The antibody Fv here covers a mixed surface on a bacterial DUF1844 domain-containing protein: helices that expose methionine, leucine and isoleucine beside charged side chains, a neighbouring loop, and part of the polar N-terminal tail. All structures and binding effects described are computed predictions, and nothing has been measured.

Target: MNTPNENSPQTGHEKLEASFSMLIMSIASSALMSLGLSPDPHTGKMQPDKNVARFNIDLLAILKEKTKTNLTAEEQDLLTHILQDLQMKFLQMK

Starting Fv: VH: QVQLVQSGAEVKKPGASVKVSCKASGYTFTNYQINWVRQAPGQGLEWMGEIVPFNGYAYYDEKFQGRVTMTRDTSISTAYMELSRLRSDDTAVYYCARTSYGSPPYLVYWGQGTTVTVSS VL: DIQMTQSPSFLSASVGDRVTITCRASQSLFKFLAWYQQKPEKAPKRLIYKASNLQSGVPSRFSGSGSGTEFTLTISSLQPEDFATYYCQQHLISPSTFGQGTKLEIK

This is the structural model for those sequences.
Amino acid sequence: MNTPNENSPQTGHEKLEASFSMLIMSIASSALMSLGLSPDPHTGKMQPDKNVARFNIDLLAILKEKTKTNLTAEEQDLLTHILQDLQMKFLQMK
Amino acid sequence: QVQLVQSGAEVKKPGASVKVSCKASGYTFTNYQINWVRQAPGQGLEWMGEIVPFNGYAYYDEKFQGRVTMTRDTSISTAYMELSRLRSDDTAVYYCARTSYGSPPYLVYWGQGTTVTVSS
Amino acid sequence: DIQMTQSPSFLSASVGDRVTITCRASQSLFKFLAWYQQKPEKAPKRLIYKASNLQSGVPSRFSGSGSGTEFTLTISSLQPEDFATYYCQQHLISPSTFGQGTKLEIK
């Protein structure tokens, strides 16, 4: 049986920290799930949905435009490259 | 419990093709990506590509584009990597590896490796 | 593509030493970097994921830190079984890339 614990911390305690990079990765994870590249965390199954994938990718594009000139170099670098990667994967989606 | 078992060693001439298999067990095959990574003698790890067994989509490093094909047969939980137009510098150990649950998908379970030797 | 550069490429150390291996990425990974250990004739074994999370079953003498473009793997007290080659990896974007490796040898 597959479990969702393969990437869990050994101690079970991780410090949660809200950041723009974590927001980017949250939306990116939702896009990856909808692209069929990551299982649904509740069911453990792949459930691709092209409409939901586009929605999450579009959210990242909106964030990129709305935060123009207001990002650190690290944040800009992460967002730009994650968005490019997801867009390419979307084009390959059947 | 999770296990990836690869096909045996291959010796090939330049210009030939090789197809390496990777049989998965102990998990739901269609729920995780399979990556292919190779390692030339005395060298580091080189990522070749990934396949999504759920729908068969594959993405290749541009170095291998046009020479590599990654496929799978979900009925027997097996992934395949085929490399064509072999050269002597394709001599390496070829690994399949299953990704972790979640994102980003890191390589948690590895096959034992398949040695491919390309010699004149 | 994201280039991954490890330093040093070779490291000679004694049992009991504290060793540090570094990995630099050409683009921000935030915290999404993994470390692997590989012994001769064996497949790699994941030690650390998301920069600092220890894989289940890995000894606590291994630790990882860093974010952005700079990451470290530390072995606090080197043991005989720790002599191996170590790799960092990103798979934040495709293609996935590995560092060139750090071979840790007995002094």
């Amino acid at each position: 049986m597959n479990t969702p614990n393969e990437n869990s911390p050994q101690t079970g305690h991780e410090k949660l920290e809200a950041s723009f990079s974590m927001l980017i990765m949250s939306i990116a994870s939702s896009a990856l799930m909808s692209l069929g590249l990551s299982p649904d965390p509740h069911t453990g199954k792949m459930q691709p949905d092209k409409n939901v994938a586009r929605f999450n990718i579009d959210l990242l594009a909106i964030l990129k435009e709305k935060t123009k000139t207001n990002l650190t170099a690290e944040e800009q670098d992460l967002l730009t490259h994650i968005l490019q990667d997801l867009q390419m994967k979307f084009l390959q989606m059947k | 419990q999770v296990q990836l078992v690869q096909s045996g060693a291959e010796v090939k001439k330049p210009g030939a093709s090789v197809k390496v298999s990777c049989k998965a067990s102990g998990y739901t095959f269609t729920n995780y990506q399979i990556n292919w990574v190779r390692q030339a003698p005395g060298q580091g790890l080189e990522w070749m590509g990934e396949i999504v067994p759920f729908n068969g989509y594959a993405y290749y490093d541009e170095k291998f584009q046009g020479r590599v094909t990654m496929t799978r047969d979900t009925s027997i939980s097996t992934a395949y990597m085929e490399l064509s137009r072999l050269r002597s510098d394709d001599t390496a150990v070829y690994y399949c590896a299953r990704t972790s649950y979640g994102s980003p998908p890191y390589l948690v379970y590895w096959g034992q490796g398949t040695t491919v030797t390309v010699s004149s | 593509d994201i280039q991954m550069t490890q330093s040093p490429s070779f490291l000679s150390a004694s049992v009991g030493d504290r060793v540090t291996i570094t990995c630099r990425a050409s683009q921000s990974l935030f915290k999404f970097l993994a470390w692997y250990q590989q012994k001769p004739e064996k497949a790699p074994k994941r030690l650390i994921y998301k920069a600092s999370n220890l894989q289940s079953g890995v000894p606590s003498r291994f630790s990882g830190s860093g974010s952005g473009t700079e990451f470290t793997l530390t072995i606090s007290s080197l043991q005989p079984e720790d002599f191996a080659t170590y790799y960092c990896q990103q798979h934040l974007i495709s293609p996935s890339t590995f560092g060139q490796g750090t071979k840790l040898e007995i002094k």

Binder residues carry HC (heavy chain) or LC (light chain), and unprefixed residues belong to the target. Numbering is sequential along each chain and follows no antibody scheme.

At the start, the LC loops lie against M22, M25, L78 and I82. HC CDR-H2 covers L37, M46, P48 and the target's C-terminus, while HC CDR-H3 reaches the tail, P39 and P41. Each step mutates the incumbent, the best design so far, and is compared with it.

## Step 1: HC P104F

HC P104F scores above the starting design and becomes the incumbent. The CDR-H3 proline has no lasting target contact, whereas phenylalanine lies against M25, A28 and L32. The pose shifts, adding a hydrogen bond from HC S103 to S29 and breaking the salt bridge from HC R98 to E6. Covering a hydrophobic helix face probably outweighs the polar contacts lost.

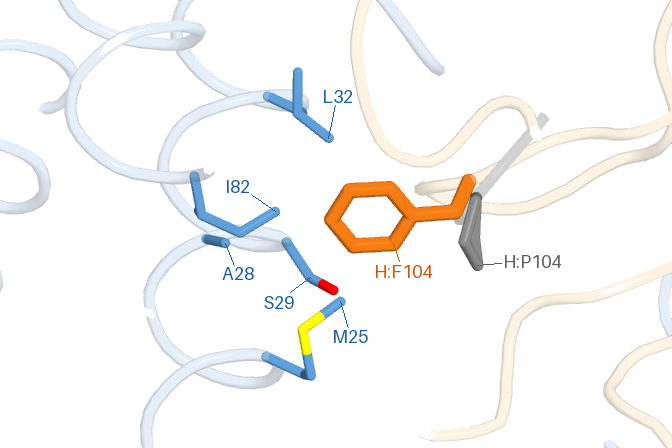
HC P104F near M25, A28, S29 and L32, with the old side chain gray, the new one orange and target residues blue. Each close-up shows one of several predicted models, with close polar atoms joined by dashes; the text follows the consensus of the predictions, so the two can differ.

## Step 2: HC Y101S/G102A, LC K50R

HC Y101S/G102A with LC K50R scores far below the incumbent, and the variant cannot be placed reliably on the target. In the incumbent, HC Y101 touches E6, S8, P9, P39 and P41, while the other two positions only graze the surface. Losing that ring is a plausible cause, though it is not tested alone.

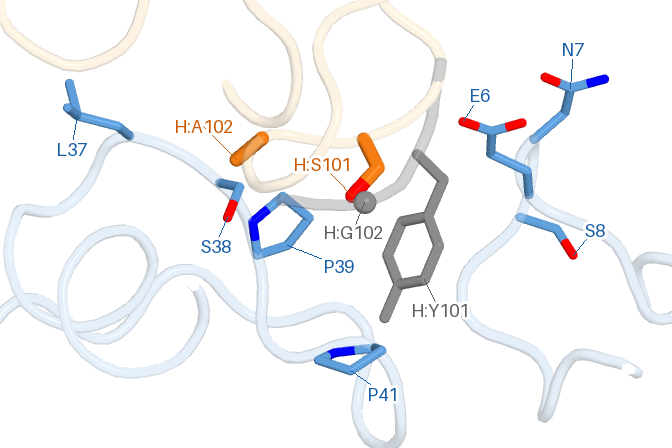
HC Y101S/G102A laid onto the earlier pose, near E6, S38, P39 and P41.

## Step 3: HC V108D

With HC V108D, the design scores below the incumbent. Neither side chain makes a lasting target contact from this CDR-H3 position. Elsewhere, LC R46 loses a salt bridge to E6 and HC G102 gains a backbone hydrogen bond to S38. The effect looks indirect, perhaps because the new charge disturbs the base of the loop.

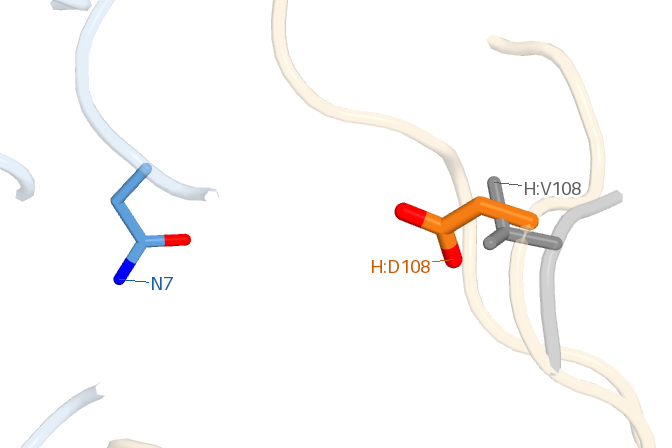
HC V108D, shown with target N7.

## Step 4: HC S103P/L107R

The CDR-H3 pair HC S103P/L107R scores above the incumbent and is carried forward. Proline gives up serine's hydrogen bond to S29 but rests against both S29 and L32. Arginine reaches Q10, where leucine has no stable contact.

The pose shifts again: HC F104 picks up M33 and S38, HC Y59 picks up M88, and HC Y101 leaves S8, P9 and P39. Fuller coverage of the helices may explain the gain, but neither mutation can be credited separately.

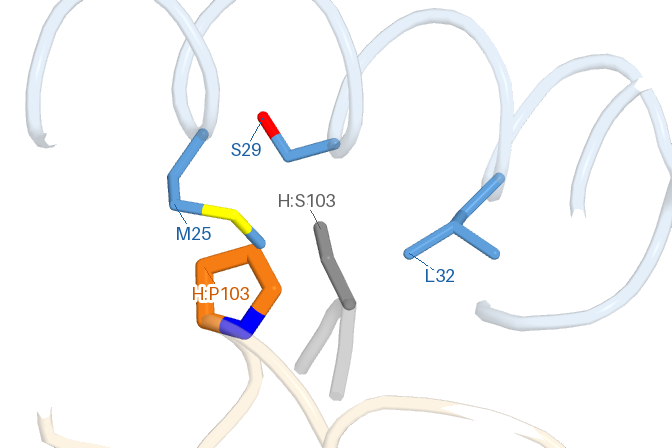
HC S103P near M25, S29 and L32, with the old binder laid onto the new pose.

## Step 5: HC Y106T/Y109R

HC Y106T/Y109R lands far below the incumbent, with no dependable pose. Before mutation, HC Y106 lies against S8, P9 and P39 and hydrogen-bonds to the P39 backbone, while HC Y109 bonds to the E6 backbone. These CDR-H3 tyrosines may help hold the target's tail and loop, a job that a short threonine and a flexible arginine could struggle to take over.

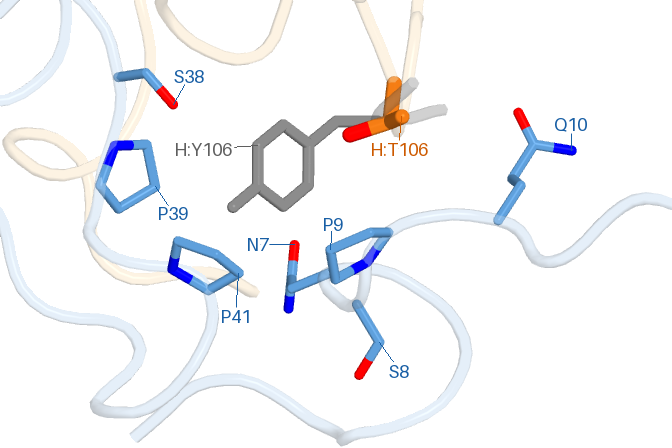
HC Y106T laid onto the earlier pose, near S8, P9 and P39.

## Step 6: HC Y27S/Y32N

In CDR-H1, HC Y27S/Y32N scores below the incumbent. Serine gains a contact with E6, where HC Y27 only brushes N7. The shorter asparagine, however, loses the hydrogen bond that HC Y32 makes to the N7 backbone, and HC Q33 loses its bond to the L37 backbone. The new contacts apparently do not repay those losses.

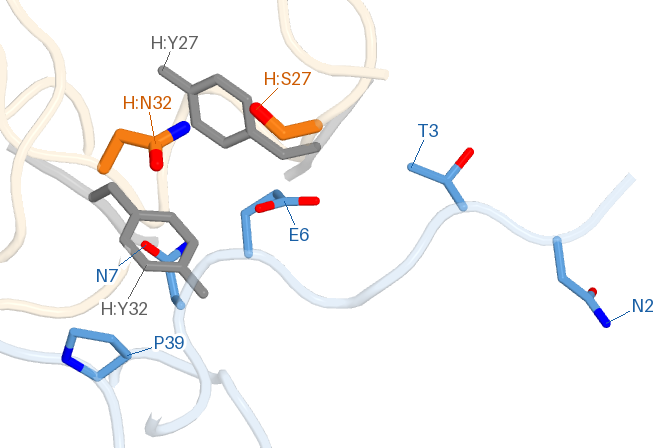
HC Y27S/Y32N near E6, N7 and P39.

## Step 7: HC T30F/Y101F, LC Y49H

Combining HC T30F/Y101F with LC Y49H puts the design far below the incumbent. Without its hydroxyl, HC F101 cannot keep the tyrosine's hydrogen bond to K89, and it touches M25 instead of L32. HC F30 meets L16, where threonine skims M46, and the framework mutation LC Y49H loses Q10. The whole Fv sits differently, so no single contact can be blamed.

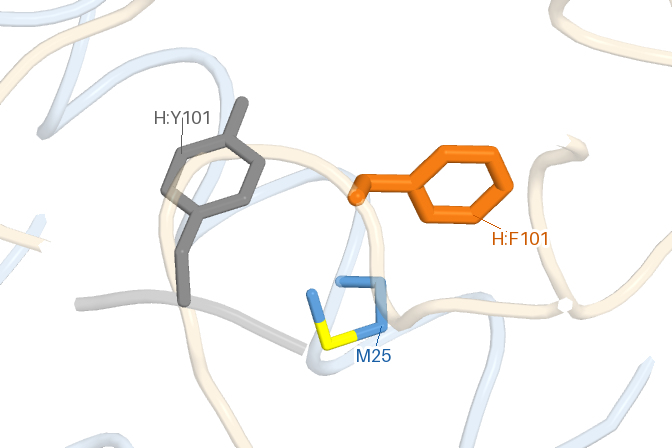
HC Y101F near M25, with the old binder laid onto the new pose.

## Step 8: HC Y57F, LC F30Y

HC Y57F with LC F30Y scores about level with the incumbent and is not kept. LC Y30 covers S21, M22 and L78 just as phenylalanine does. In CDR-H2, HC F57 still touches Q92 but loses its packing with M93 and K94 and the hydrogen bonds to the Q92 and K94 backbones. In this combination, those losses carry little net cost.

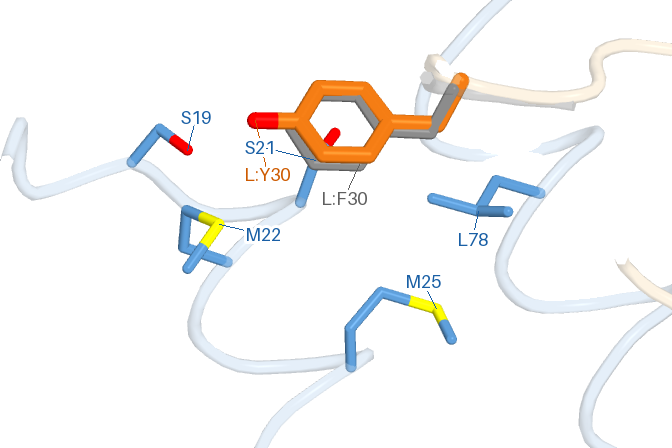
LC F30Y near S21, M22, M25 and L78.

## Step 9: LC Q55E/I93F

LC Q55E/I93F scores above the incumbent and replaces it. In CDR-L2, glutamate keeps glutamine's hydrogen bond to Q10. In CDR-L3, phenylalanine retains I82 and D85 and extends to H81. A broader ring against the helix could help, as could a charged acceptor for Q10, and this step does not separate them. Meanwhile, HC Y57 trades its bonds to the target backbone for one to the Q92 side chain.

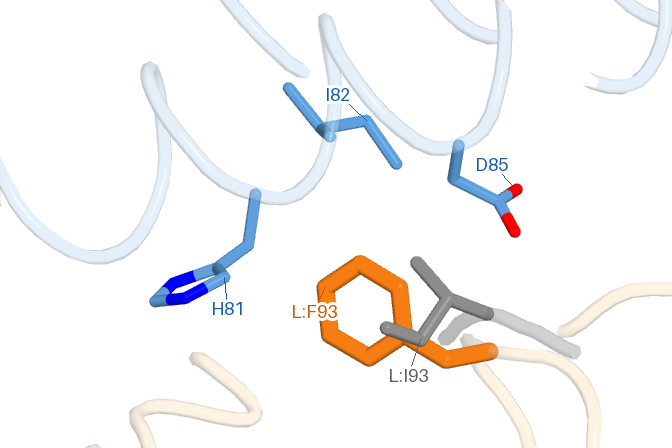
LC I93F near H81, I82 and D85.

## Step 10: HC Y59W/Y101E/G102F

HC Y59W/Y101E/G102F comes out above the incumbent, and all three mutations are kept. In CDR-H2, tryptophan preserves tyrosine's contacts with M88 and K89, adds L37 and Q92, and hydrogen-bonds to Q92.

In CDR-H3, HC E101 gives up tyrosine's contacts with L32, L37 and K89. Next door, HC F102 covers M25, A28, S29 and L32, where glycine has no lasting contact. This is much the same patch that HC F104 occupies in step 1, which suggests that it suits an aromatic ring from either position. The individual contributions remain unresolved.

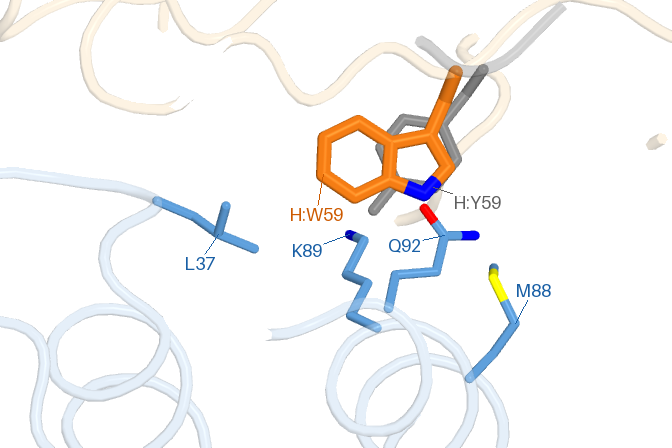
HC Y59W near L37, M88, K89 and Q92.

## Step 11: HC N55W, LC F93Y

Together, HC N55W and LC F93Y score below the incumbent. The CDR-H2 tryptophan keeps a hydrogen bond to the G36 backbone, adds one to the L35 backbone and touches P48. LC Y93 holds H81 but leaves I82 and D85 for L78, and LC S28 loses its backbone bond to D77. The disturbance along this helix may cost more than the tryptophan adds.

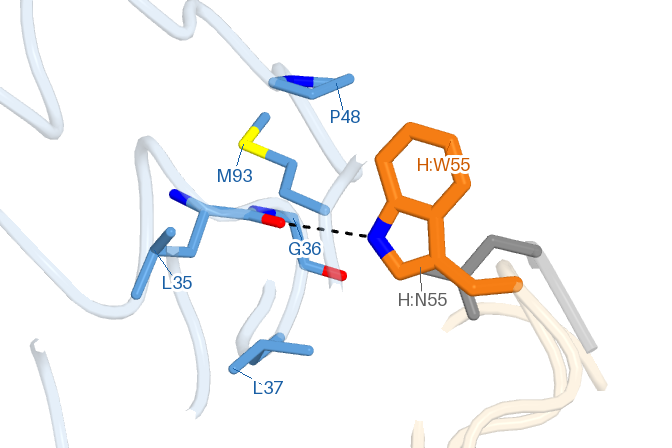
HC N55W near L35, G36 and P48.

## Step 12: HC T30H/N31G

HC T30H/N31G roughly ties with the incumbent, which stays. Histidine, like threonine, only grazes M46. Glycine loses asparagine's hydrogen bond to the G44 backbone and most of its contact with P39, while HC Y32 gains packing against N7. This edge of CDR-H1 seems tolerant.

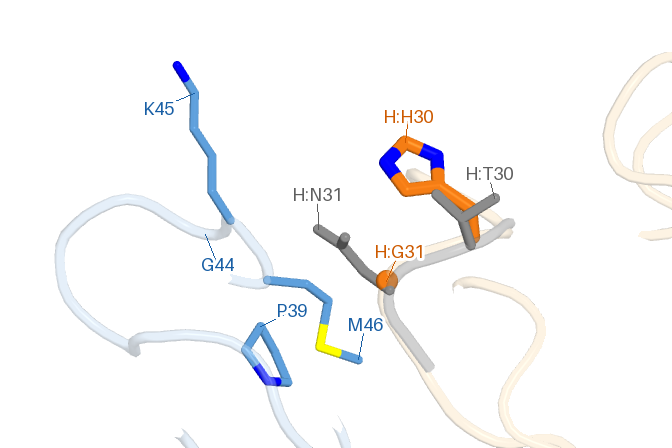
HC T30H/N31G near P39, G44 and M46.

## Step 13: HC F104I, LC S28T/S94D

The variant with HC F104I and LC S28T/S94D scores far below the incumbent. HC F104 by now sits against P9, M33 and P41, and isoleucine loses M33. LC T28 keeps serine's contacts. LC D94 turns a hydrogen bond with K89 into a salt bridge but loses the backbone bond to D85, and HC CDR-H2 also sheds contacts. Reduced hydrophobic coverage or an acid placed near D85 could be responsible.

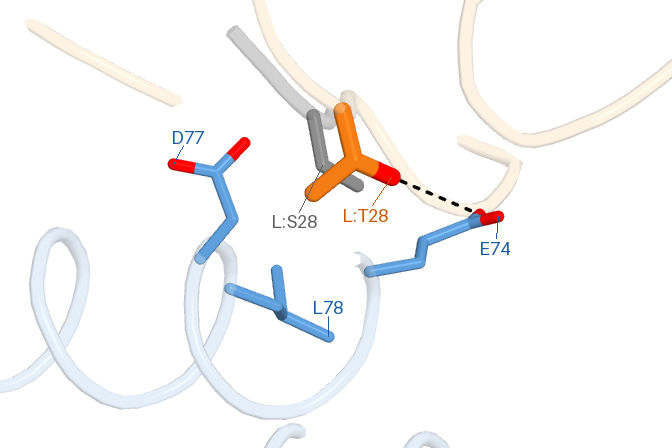
LC S28T near E74, D77 and L78.

## Step 14: HC Y27L/W59S/P103L

HC Y27L/W59S/P103L falls far below the incumbent. Serine retains none of tryptophan's contacts with L37, M88, K89 and Q92. HC L103 keeps S29 but loses proline's L32 and S38, and HC L27 loses a marginal contact with N7. Removing the large indole is the most visible loss, although all three mutations may contribute.

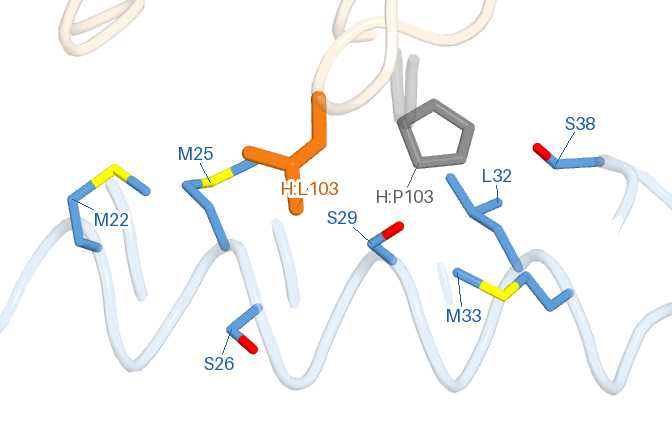
HC P103L near S29, L32 and S38.

## Step 15: LC S28L

On its own, LC S28L scores below the incumbent. The CDR-L1 serine hydrogen-bonds to E74 and fits against E74, D77 and L78. Leucine keeps the backbone bond to D77 and still touches E74, but loses the side-chain hydrogen bond and the other packing. This acidic spot appears to prefer a small donor to hydrophobic bulk.

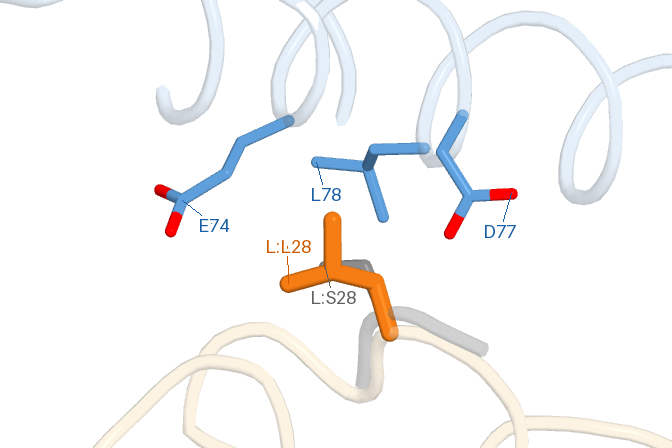
LC S28L near E74, D77 and L78.

## Step 16: HC Y27D/Y57F

HC Y27D/Y57F scores far below the incumbent. HC F57 touches L37 and Q92 but loses M93 and the bonds to the Q92 and K94 backbones, and HC W59 lets go of Q92. HC D27, like tyrosine, only brushes N7. Since HC Y57F is tolerated in step 8, the drop may reflect the aspartate or the changed surroundings, which now include HC W59. The contacts do not settle which.

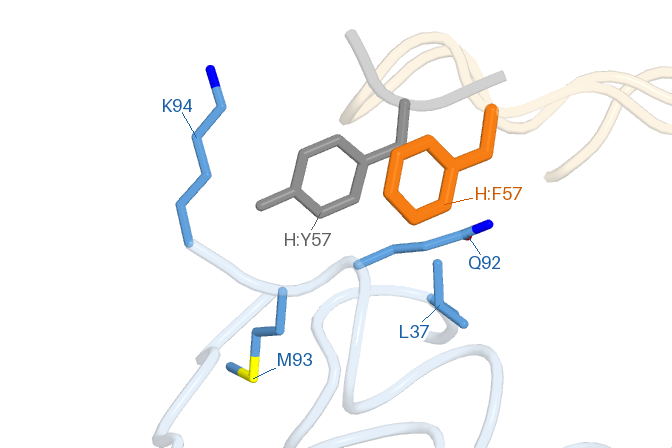
HC Y57F near L37, Q92, M93 and K94.

## The overall best design

The incumbent from step 10 is the best design, scoring far above the start with a confidently predicted interface. It carries HC Y59W/Y101E/G102F/S103P/P104F/L107R and LC Q55E/I93F.

Final Fv: VH: QVQLVQSGAEVKKPGASVKVSCKASGYTFTNYQINWVRQAPGQGLEWMGEIVPFNGYAWYDEKFQGRVTMTRDTSISTAYMELSRLRSDDTAVYYCARTSEFPFPYRVYWGQGTTVTVSS VL: DIQMTQSPSFLSASVGDRVTITCRASQSLFKFLAWYQQKPEKAPKRLIYKASNLESGVPSRFSGSGSGTEFTLTISSLQPEDFATYYCQQHLFSPSTFGQGTKLEIK

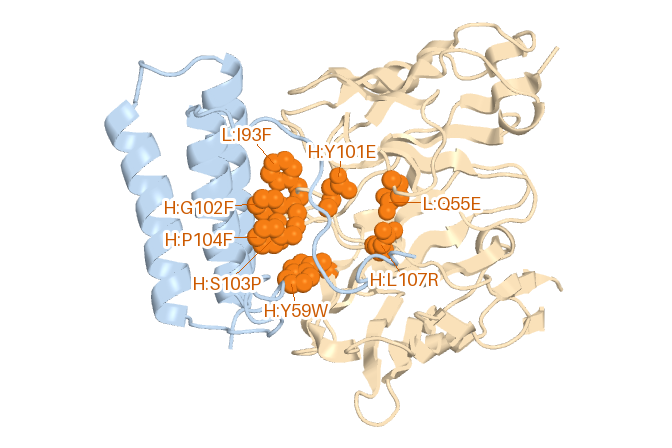
The final complex, with the target pale blue, the binder pale orange and side chains that differ from the start as orange spheres.

## What this target wants

The predictions favor rings over the target's hydrophobic patches: HC F102 and HC P103 on the M25 to L32 helix face, HC F104 among P9, M33 and P41, HC W59 across L37 and M88 to Q92, and LC F93 at H81 and I82. Of these mutations, only HC P104F is shown to help on its own. The original LC F30 and HC F54 extend the coverage to M22 and L78, and to M46 and P48, respectively.

Around that core, the favored design uses small polar residues, with LC S28 at E74 and D77 and LC S94 at D85 and K89. It keeps tyrosines at HC 32, 106 and 109 along the tail, and at HC 57 by the C-terminus.

The predictions argue against leucine at LC 28 and aspartate at HC 108. Less directly, because the evidence comes from combined mutations, they disfavor shrinking HC W59, HC F104 or HC Y106, and replacing HC Y27 despite its slight contact. An added salt bridge or hydrogen bond is no guarantee of better predicted binding when packing is lost elsewhere.